The target is a VTC domain-containing protein from a Chloroflexota bacterium. Its binding site consists of a strand near the N-terminus, a second strand further along the chain, and a helix and loop near the C-terminus.

Target sequence: MDEKLRYEVKMVFDALRLDEVRSWVYAHIDAFSVAYPPRQVNNIYFDTIERDLMMEHIDGVANRAKVRFRWYGESWVAQNGQIEIKMKQGQLGYKKNQPILAEIDIAQLTWVEIIRILQENSAGDFPSLLDNLAPVMINQYRREYYESMDGAIRVTLDYRMCAFEQSFGLSPNLNFEQPLRNNVIIEMKATKNNHKRIADSLAEFPLYCSQNSKYLNGMEYAI

The starting design is a 63-residue minibinder: MIVIEFPLDTPAGVAVEEMMEELEDRLEFITDNGSDYTVTATVTYDDDTGMVRVEATISIDED

Modelled complex:
Amino acid sequence: MDEKLRYEVKMVFDALRLDEVRSWVYAHIDAFSVAYPPRQVNNIYFDTIERDLMMEHIDGVANRAKVRFRWYGESWVAQNGQIEIKMKQGQLGYKKNQPILAEIDIAQLTWVEIIRILQENSAGDFPSLLDNLAPVMINQYRREYYESMDGAIRVTLDYRMCAFEQSFGLSPNLNFEQPLRNNVIIEMKATKNNHKRIADSLAEFPLYCSQNSKYLNGMEYAI
Amino acid sequence: MIVIEFPLDTPAGVAVEEMMEELEDRLEFITDNGSDYTVTATVTYDDDTGMVRVEATISIDED
């Protein structure tokens, strides 16, 4: 039986509705409970050197690779991080993940040093793909974790997102925060044996999403 | 990426179910070829059109 969470549905709300959305989770007929303590999520996104992929999305540029490095905690010293590659081929995407066991001090290193460490501590396609990519964004947000009583559905709430654009420096920008539309993201995940449970669960949320979600400032990599 | 838009009063669960049905043949093809997949769907309200928008991506998981 495949226990991997294969179905993911994301919904975006105005941040003023965080308490309302959280209340929907607690009152939900699926009896969600806290699965993990809340924690900070940190991501570095790498993308093609020309950072106009969002502007060219409509033009059908489909064969691009994106890499994400993620770690948890409130420190710029990344420990036990994970690197993920996403590639598209036509309408299909491809994902690979692996842990990065090296400790990386994001606040003290240059991008050349950070990328080198990621390459030296990864295998497969990751080292060569990073040669063709550049850092474009660092974001951080707080994540709350929930699971239904029967274990069929996992829910996360992401909020307090901040983003740091990475267009113009030898070292990470950790100081000049990009202005963001302040949103909350609810994400529901299920195994493929439980994919219909997501639609059933969504029917019990009184949901209309936030307006203007297509005008992203720094959120395009999170959703 | 596959995009379907729905009337403003469409519940999110209905919109997601319709998207999953649209993807069914593609997912069957992937599993018939022995691959694992992840489906990611994002449900938003598009103020310019006044429609519920569902964007879906199928990702083949490679280890």
């Amino acid at each position: 039986m495949d226990e991997k969470l294969r179905y993911e549905v994301k919904m975006v709300f105005d941040a003023l509705r965080l308490d309302e959305v959280r209340s929907w989770v607690y009152a939900h007929i699926d009896a969600f409970s806290v699965a993990y303590p809340p924690r900070q999520v940190n991501n570095i996104y790498f993308d093609t050197i020309e950072r106009d992929l969002m502007m060219e999305h409509i033009d059908g540029v489909a064969n691009r690779a994106k890499v994400r490095f993620r770690w948890y905690g409130e420190s710029w010293v990344a420990q036990n991080g994970q690197i993920e590659i996403k590639m598209k081929q036509g309408q299909l995407g491809y994902k690979k993940n692996q842990p990065i066991l090296a400790e990386i001090d994001i606040a003290q290193l240059t991008w050349v040093e950070i990328i080198r460490i990621l390459q030296e501590n990864s295998a497969g396609d990751f080292p060569s793909l990073l040669d063709n990519l550049a850092p474009v964004m660092i974001n951080q947000y707080r994540r709350e974790y929930y699971e239904s009583m029967d274990g069929a559905i996992r829910v996360t709430l992401d909020y307090r997102m901040c983003a740091f654009e990475q267009s113009f420096g030898l070292s990470p920008n950790l100081n000049f925060e990009q202005p963001l539309r302040n949103n909350v993201i609810i994400e529901m995940k299920a195994t493929k044996n439980n994919h219909k449970r997501i639609a059933d669960s969504l029917a019990e949320f009184p949901l209309y999403c936030s307006q203007n979600s297509k005008y992203l400032n720094g959120m395009e990599y999170a959703i | 990426m596959i995009v379907i838009e729905f009337p403003l009063d469409t519940p999110a669960g209905v919109a997601v179910e319709e998207m999953m049905e649209e993807l069914e043949d593609r997912l069957e093809f992937i599993t018939d070829n022995g691959s694992d997949y992840t489906v990611t769907a994002t449900v938003t309200y598009d103020d310019d059109t006044g429609m519920v928008r569902v964007e879906a991506t199928i990702s083949i998981d490679e280890d």

All structures and binding effects described here are computed, and none has been measured.

At the start, the binder's second strand pairs with target R6, E8 and K10 through backbone hydrogen bonds, and its third strand pairs with target G93 and K95. Its helix rests against target Y7, V9, M11 and L202. Every edit changes a binder residue, and each candidate is compared with the working design, the best one so far.

When A41V, V43M and I60V are applied, predicted binding strengthens greatly. On the second strand, V41 keeps alanine's backbone bonds and adds packing against target V9. M43 stays against target M11, giving up target C209 but gaining a backbone bond to target V12. On the third strand, V60 makes the same contacts as isoleucine. Valine suits strands and may fill space that alanine leaves empty, though the three edits share the credit. This becomes the working design.

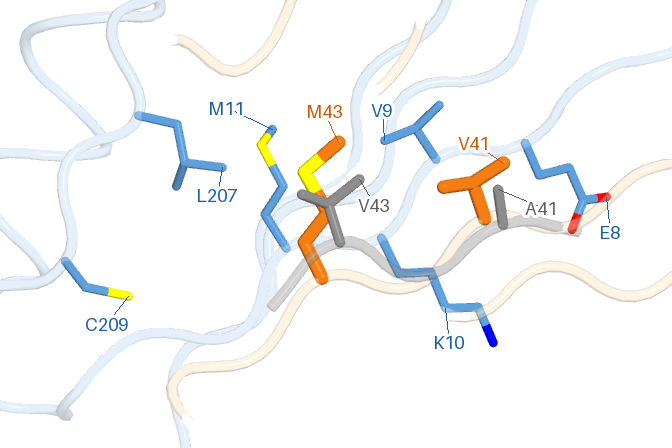
V43M and A41V near target V9, K10 and M11, with old side chains in gray, new ones in orange and target residues in blue. Each close-up shows one of several predicted models, with close polar atoms joined by dashes; some don't hold up in repeat predictions, and the text doesn't count them.

In this model, Y37G, V39I and E62L leave the binder worse at binding the target. All three keep their backbone bonds, and I39 even reaches target L5, but the binder shifts and V41 loses target V9. Glycine is flexible and a poor strand former, so it may loosen the second strand. The edits are dropped.

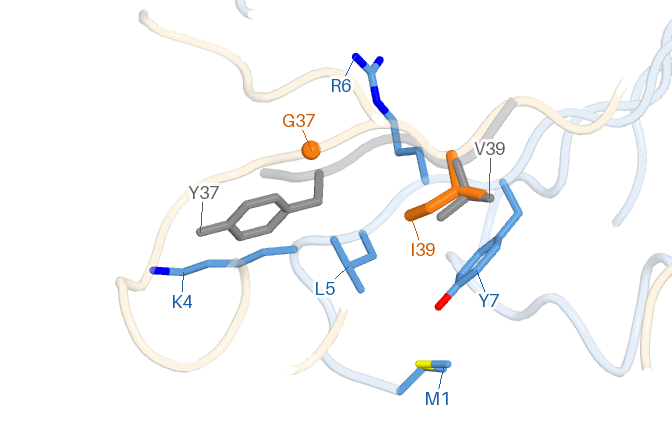
V39I and Y37G beside target K4, L5, R6 and Y7.

P11F, R26Q and D63W appear to compromise predicted binding severely. At the binder's tail, W63 settles against target M87, Y94 and K95, where aspartate only grazed target N97. F11, just before the helix, makes little contact, and helix position 26 has no lasting contact with either side chain. Binder V16 loses target V9, but the contacts hardly explain so large a drop. The working design stands.

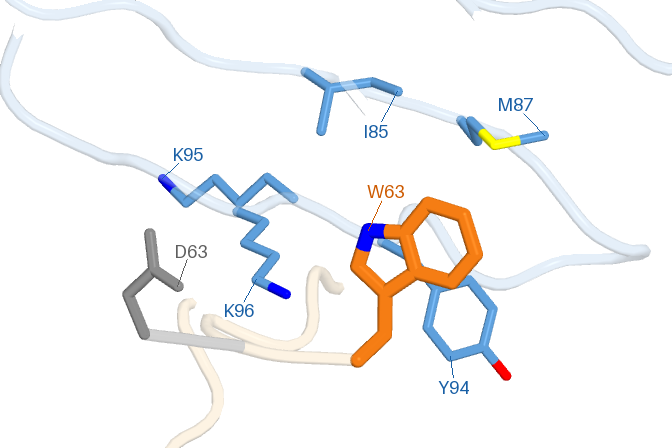
D63W near target M87, Y94 and K95, with the old binder laid onto the new pose.

For L8Y, V39F and V41N, the computed call is that binding is sharply down. Y8, in a loop, gains a hydrogen bond to target R17, and F39 adds target L5. N41 retains the strand pairing but no longer packs against target V9. A polar amide is plausibly a poor partner for that nonpolar side chain. None of these edits is kept.

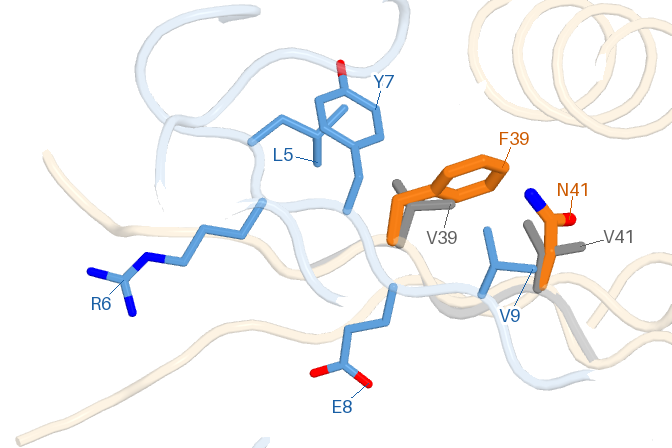
V39F and V41N along target L5 through V9.

With A12Y and R26L in the helix, binding should weaken greatly. Where alanine touched target L207, Y12 spreads across target M11, F13, L202 and L207 through C209, and hydrogen-bonds to the C209 backbone. L26 only brushes target Q91 and L92. Meanwhile binder D36 loses a salt bridge to target K192, and M43 its backbone bond to target V12. Added contact is no guarantee of a better prediction, and the pair is set aside.

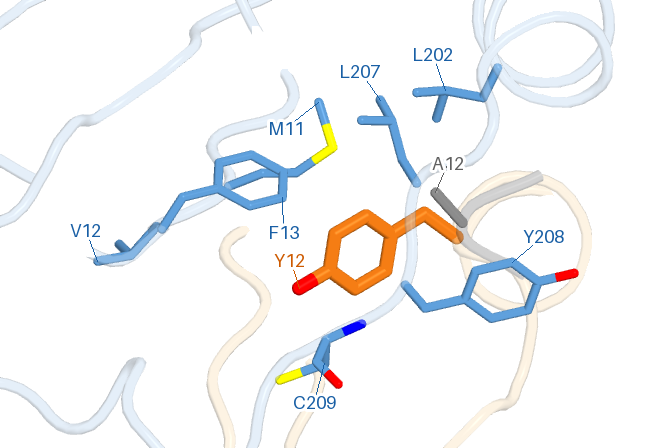
A12Y among target M11, F13, L202 and L207 through C209.

L27Y, V41A and D61S leave the modelled binder far worse at binding. No reliable pose emerges, so the new contacts cannot be read. In the working design, which stays, L27 meets target L5, V41 meets target V9, and D61 forms a salt bridge with target R6. Disturbing all three at once may be too much.

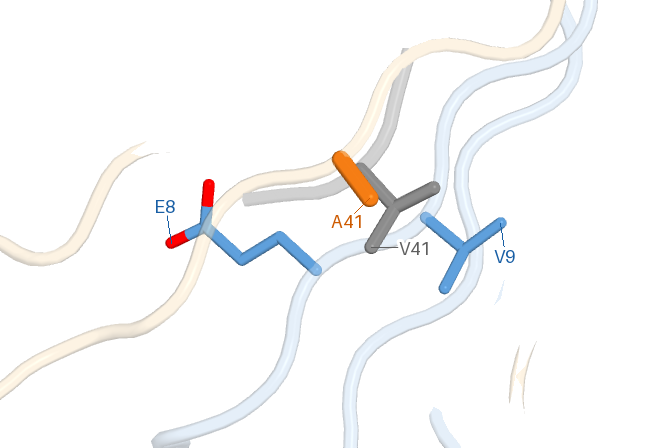
V41A beside target E8 and V9.

A12F, I30W and Y37D appear to undermine predicted binding heavily. Again the binder cannot be placed with confidence. The old residues touched target L207, M1, and K4 and R6, respectively. Two large rings enter the helix while a weak strand former enters the second strand, and their effects cannot be separated. The candidate is discarded.

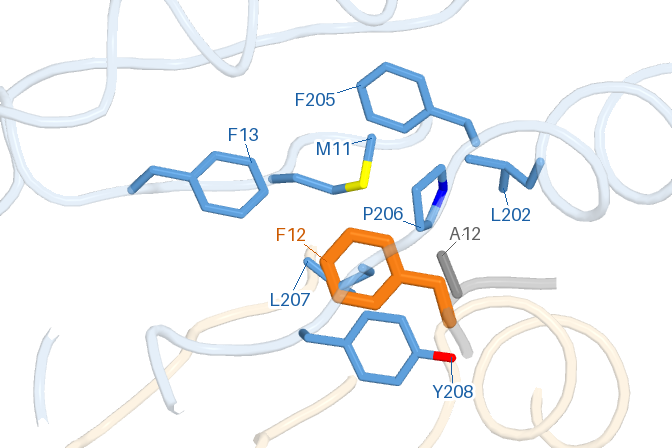
A12F near target M11, F13 and L207, with the variant laid onto the earlier design's pose.

The prediction for G13L and D32S is that binding is down. In the helix, L13 presses on target A199, L202 and A203, which glycine only skimmed, while S32 loses a faint loop contact with target M1. V41 loses target V9, and binder V60 and E62 lose their backbone bonds to target K95. The added bulk may pry the strands out of position, so G13 and D32 stay.

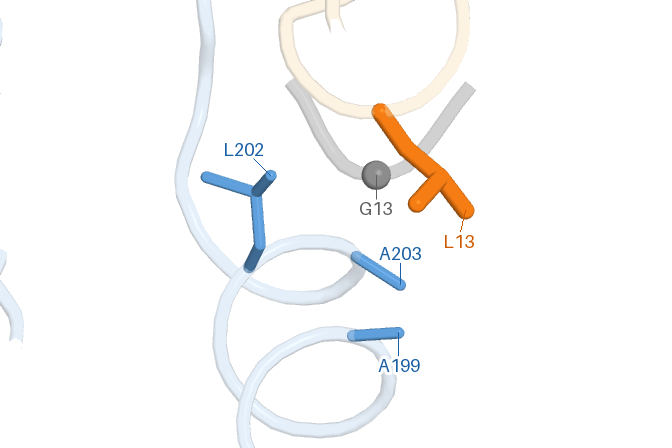
G13L facing target A199, L202 and A203.

When R26S, L27F and I58L are applied, binding is expected to weaken. F27 gives up leucine's packing against target L5, while L58 reproduces isoleucine's third-strand contacts with target L92 and G93. Binder M43 and T44 both lose target V12. S26 has no lasting contact, like the arginine before it. The lost packing may contribute, and the edits go no further.

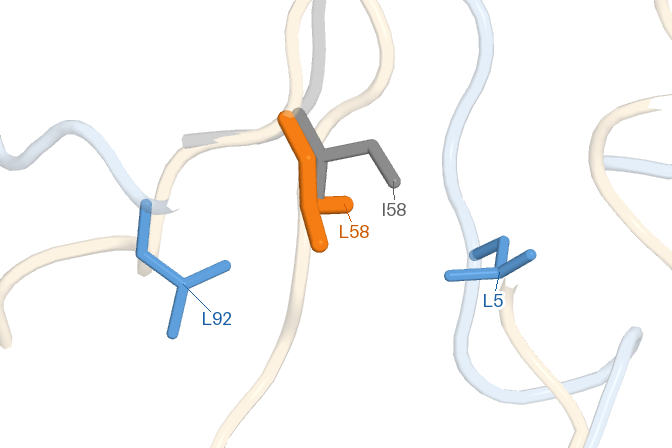
I58L with target L5 and L92.

In the model, D32Y and Y37Q make the binder far worse at binding. Y32 loses aspartate's slight touch on target M1, and Q37 keeps the backbone bonds to target K4 and R6. The contacts do not account for this result. Y37 may help support the binder's own strand, which would fit its other replacements too. It remains in place.

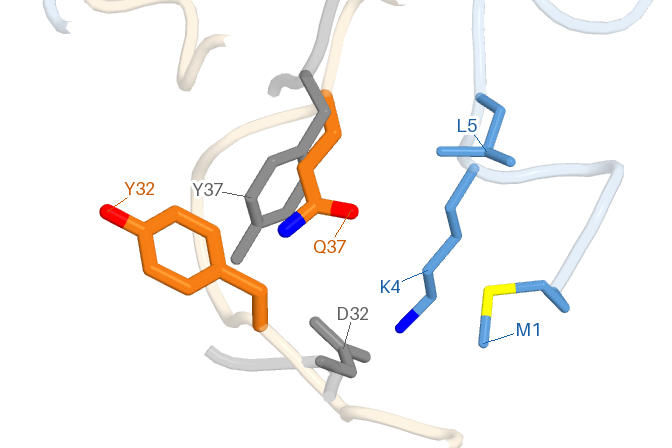
Y37Q and D32Y near target M1, K4 and L5.

A12F and D36W appear to reduce computed binding. F12 covers much the same nonpolar patch as tyrosine did, without the hydrogen bond. On the second strand, W36 lies along target E3 through R6 but forfeits the salt bridge to target K192. That lost charge pairing may outweigh the new packing. Neither edit is retained.

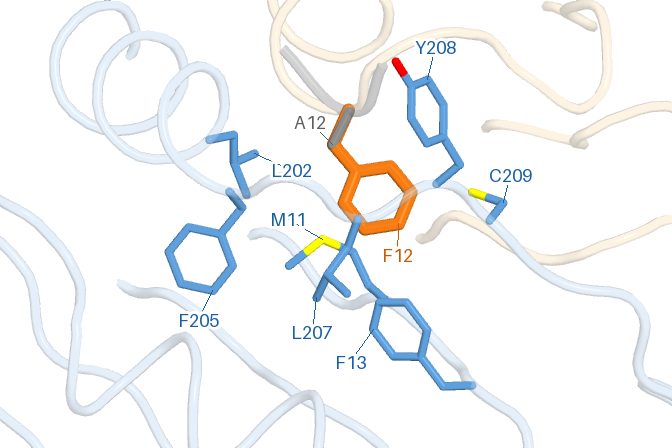
A12F among target M11, F13, L202 and L207 through C209.

For G34D, T44A and S59T, the predicted call is that binding is up. On the third strand, T59 extends serine's contact with target G93 to Y94 and K95, and binder I30 and V60 gain target L92. A44 still touches target V12, while the loop residue D34 has no persistent contact. Threonine's branched side chain may steady the strand, though it is not tested alone. All three edits enter the working design.

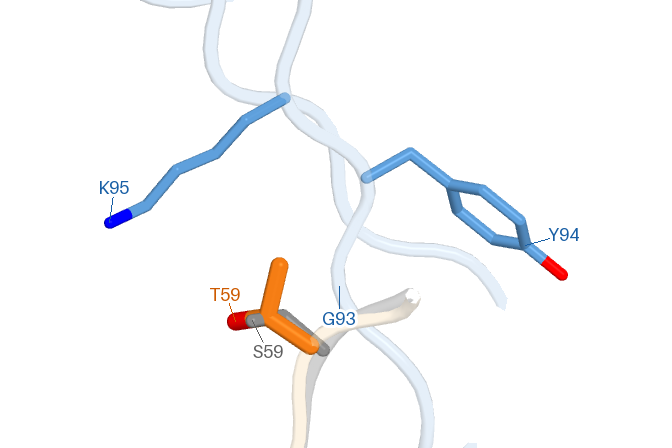
S59T alongside target G93, Y94 and K95.

With L8N, M43W and D61E, binding should weaken. N8 exchanges packing on target Q211 for hydrogen bonds to target S210, and E61 forms a salt bridge with target K95. W43 reaches target C209 and N212 but loses methionine's backbone bonds to target K10 and V12. The bulky ring may disrupt the end of the strand pairing. The working design is unchanged.

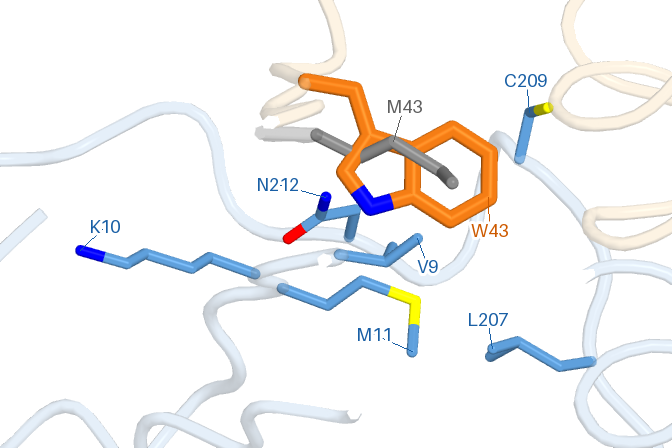
M43W near target K10, M11, C209 and N212.

In this model, E62L and D63N leave the binder better at binding. The tail had scarcely engaged the target. Now L62 lies against target Y94, K95 and K96 with a backbone bond to K95, and N63 hydrogen-bonds to the backbone of target N97. Leucine suits the tyrosine ring and the nonpolar stems of the lysines. E62L also appeared in a losing candidate, so its context likely matters. Both edits are carried forward.

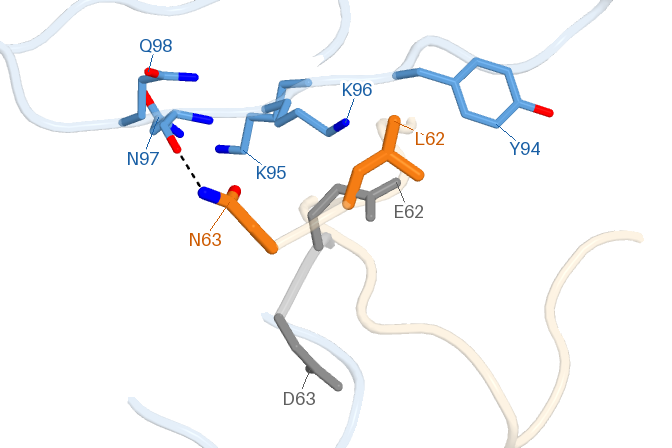
E62L and D63N along target Y94 through Q98.

V52W and L62Q appear to compromise predicted binding. On the third strand, W52 adds target Y208 to valine's contact with C209. Q62 loses target Y94, K96 and the backbone bond to K95, and binder V60 and D61 lose their bonds to K95 as well. This suggests that leucine helps hold the tail down, although W52 may share the blame. Both edits are dropped.

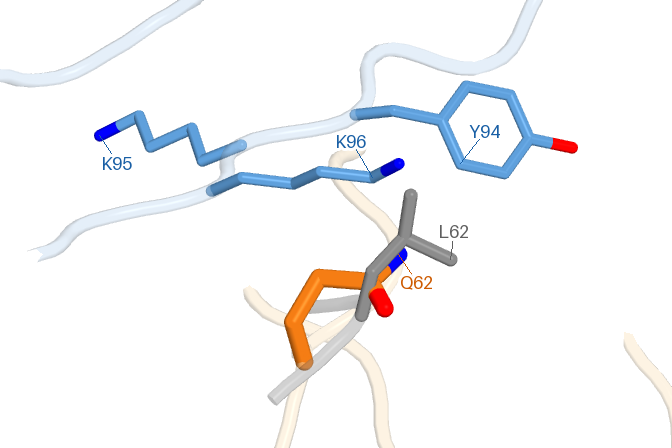
L62Q beside target Y94, K95 and K96.

The computed call for A12Y, D47E and V52M is that binding is up. Where alanine met target L202 and L207, Y12 covers target M11, F13, F205 and L207 through C209, and hydrogen-bonds to the C209 backbone. E47, longer than aspartate, reaches from its loop to form a salt bridge with target K214. M52 keeps target C209. A12Y fared badly beside R26L, so the difference may lie in its companions or in the changes adopted since. This becomes the working design.

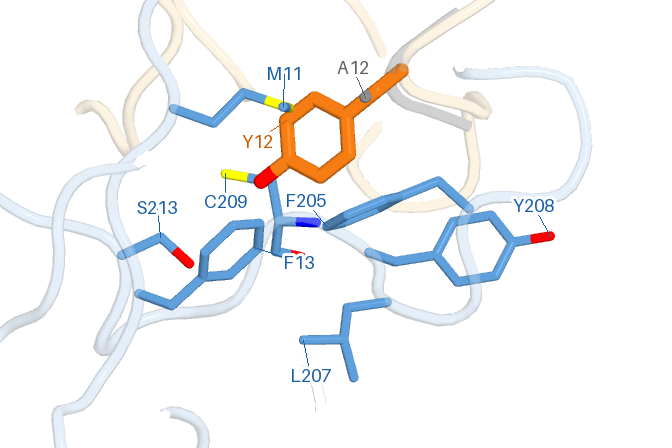
A12Y among target M11, F13, F205 and L207 through C209.

When L27M, Y37W and E47Q are applied, binding is expected to weaken. M27 gains packing on target L5 and W37 on target L92. However, neutral Q47 cannot keep the salt bridge to target K214, and binder Y12 loses its bond to target C209. Those polar links may be worth more than the added packing. The edits are not adopted.

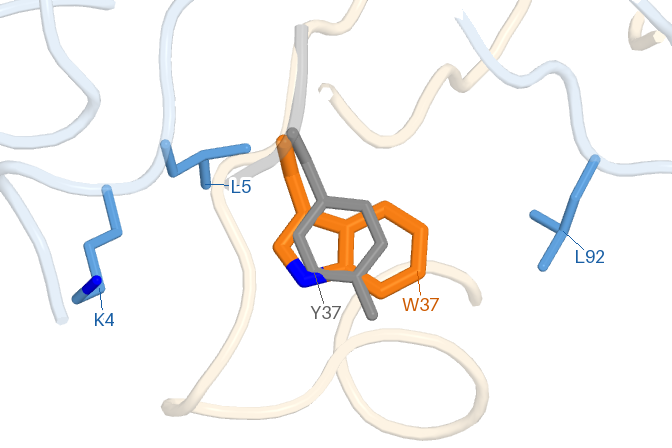
Y37W near target K4, L5 and L92.

M1L, Y12I and V41E leave the modelled binder far worse at binding. I12 loses target F205 and C209, while L1 loses a marginal contact with target Q91. E41 hydrogen-bonds to target Y7 but abandons target V9, putting a charge where a nonpolar side chain had fitted. Either the smaller residue at 12 or that charge could be costly, and the candidate is rejected.

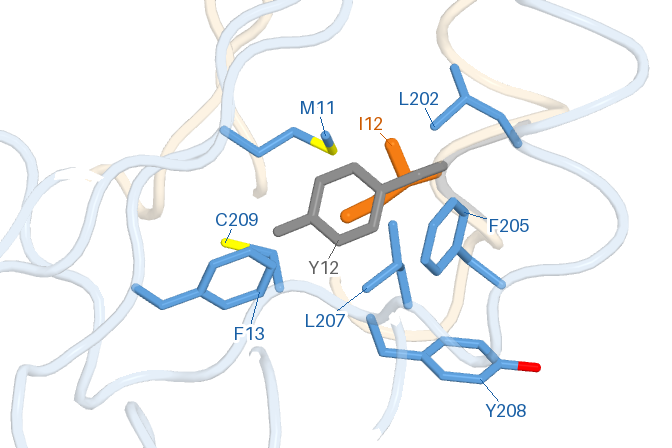
Y12I among target M11, F13, F205 and L207 through C209.

The best design overall carries A12Y, G34D, A41V, V43M, T44A, D47E, V52M, S59T, I60V, E62L and D63N. It is predicted to bind far better than the start, with a confidently modelled interface.

Final sequence: MIVIEFPLDTPYGVAVEEMMEELEDRLEFITDNDSDYTVTVTMAYDEDTGMMRVEATITVDLN

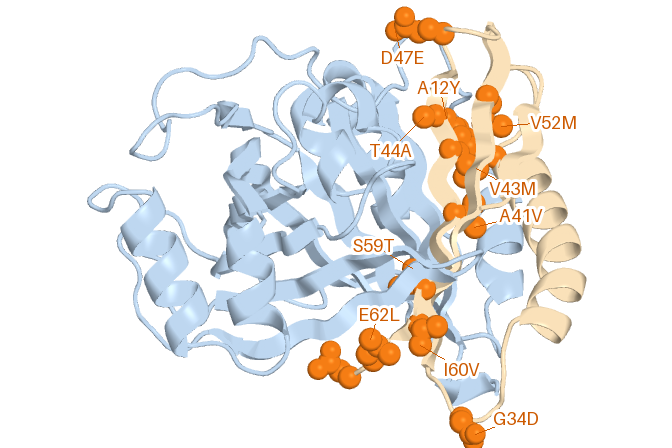
The whole final complex, with the target in pale blue, the binder in pale orange and the side chains that differ from the start as orange spheres.

For this target, the predictions favor a binder that preserves two strand pairings: binder positions 37, 39, 41 and 43 along target K4 to K10, and positions 58, 60 and 62 along target G93 to K95. They favor valine at 41 against target V9, flexible methionine at 43 against target M11, and threonine at 59, leucine at 62 and asparagine at 63 along target G93 to N97. Tyrosine at 12, over the nonpolar patch around target M11, F13 and L207, is favored in combination with methionine at 52 and glutamate at 47, which pairs with target K214.

The predictions disfavor alanine or polar residues at 41, tryptophan at 43, leucine at 13, and replacing binder R26, L27 or Y37. Because edits always come in groups, each preference is an inference. Across the candidates, extra packing tends to fare poorly when it costs strand pairing or a salt bridge.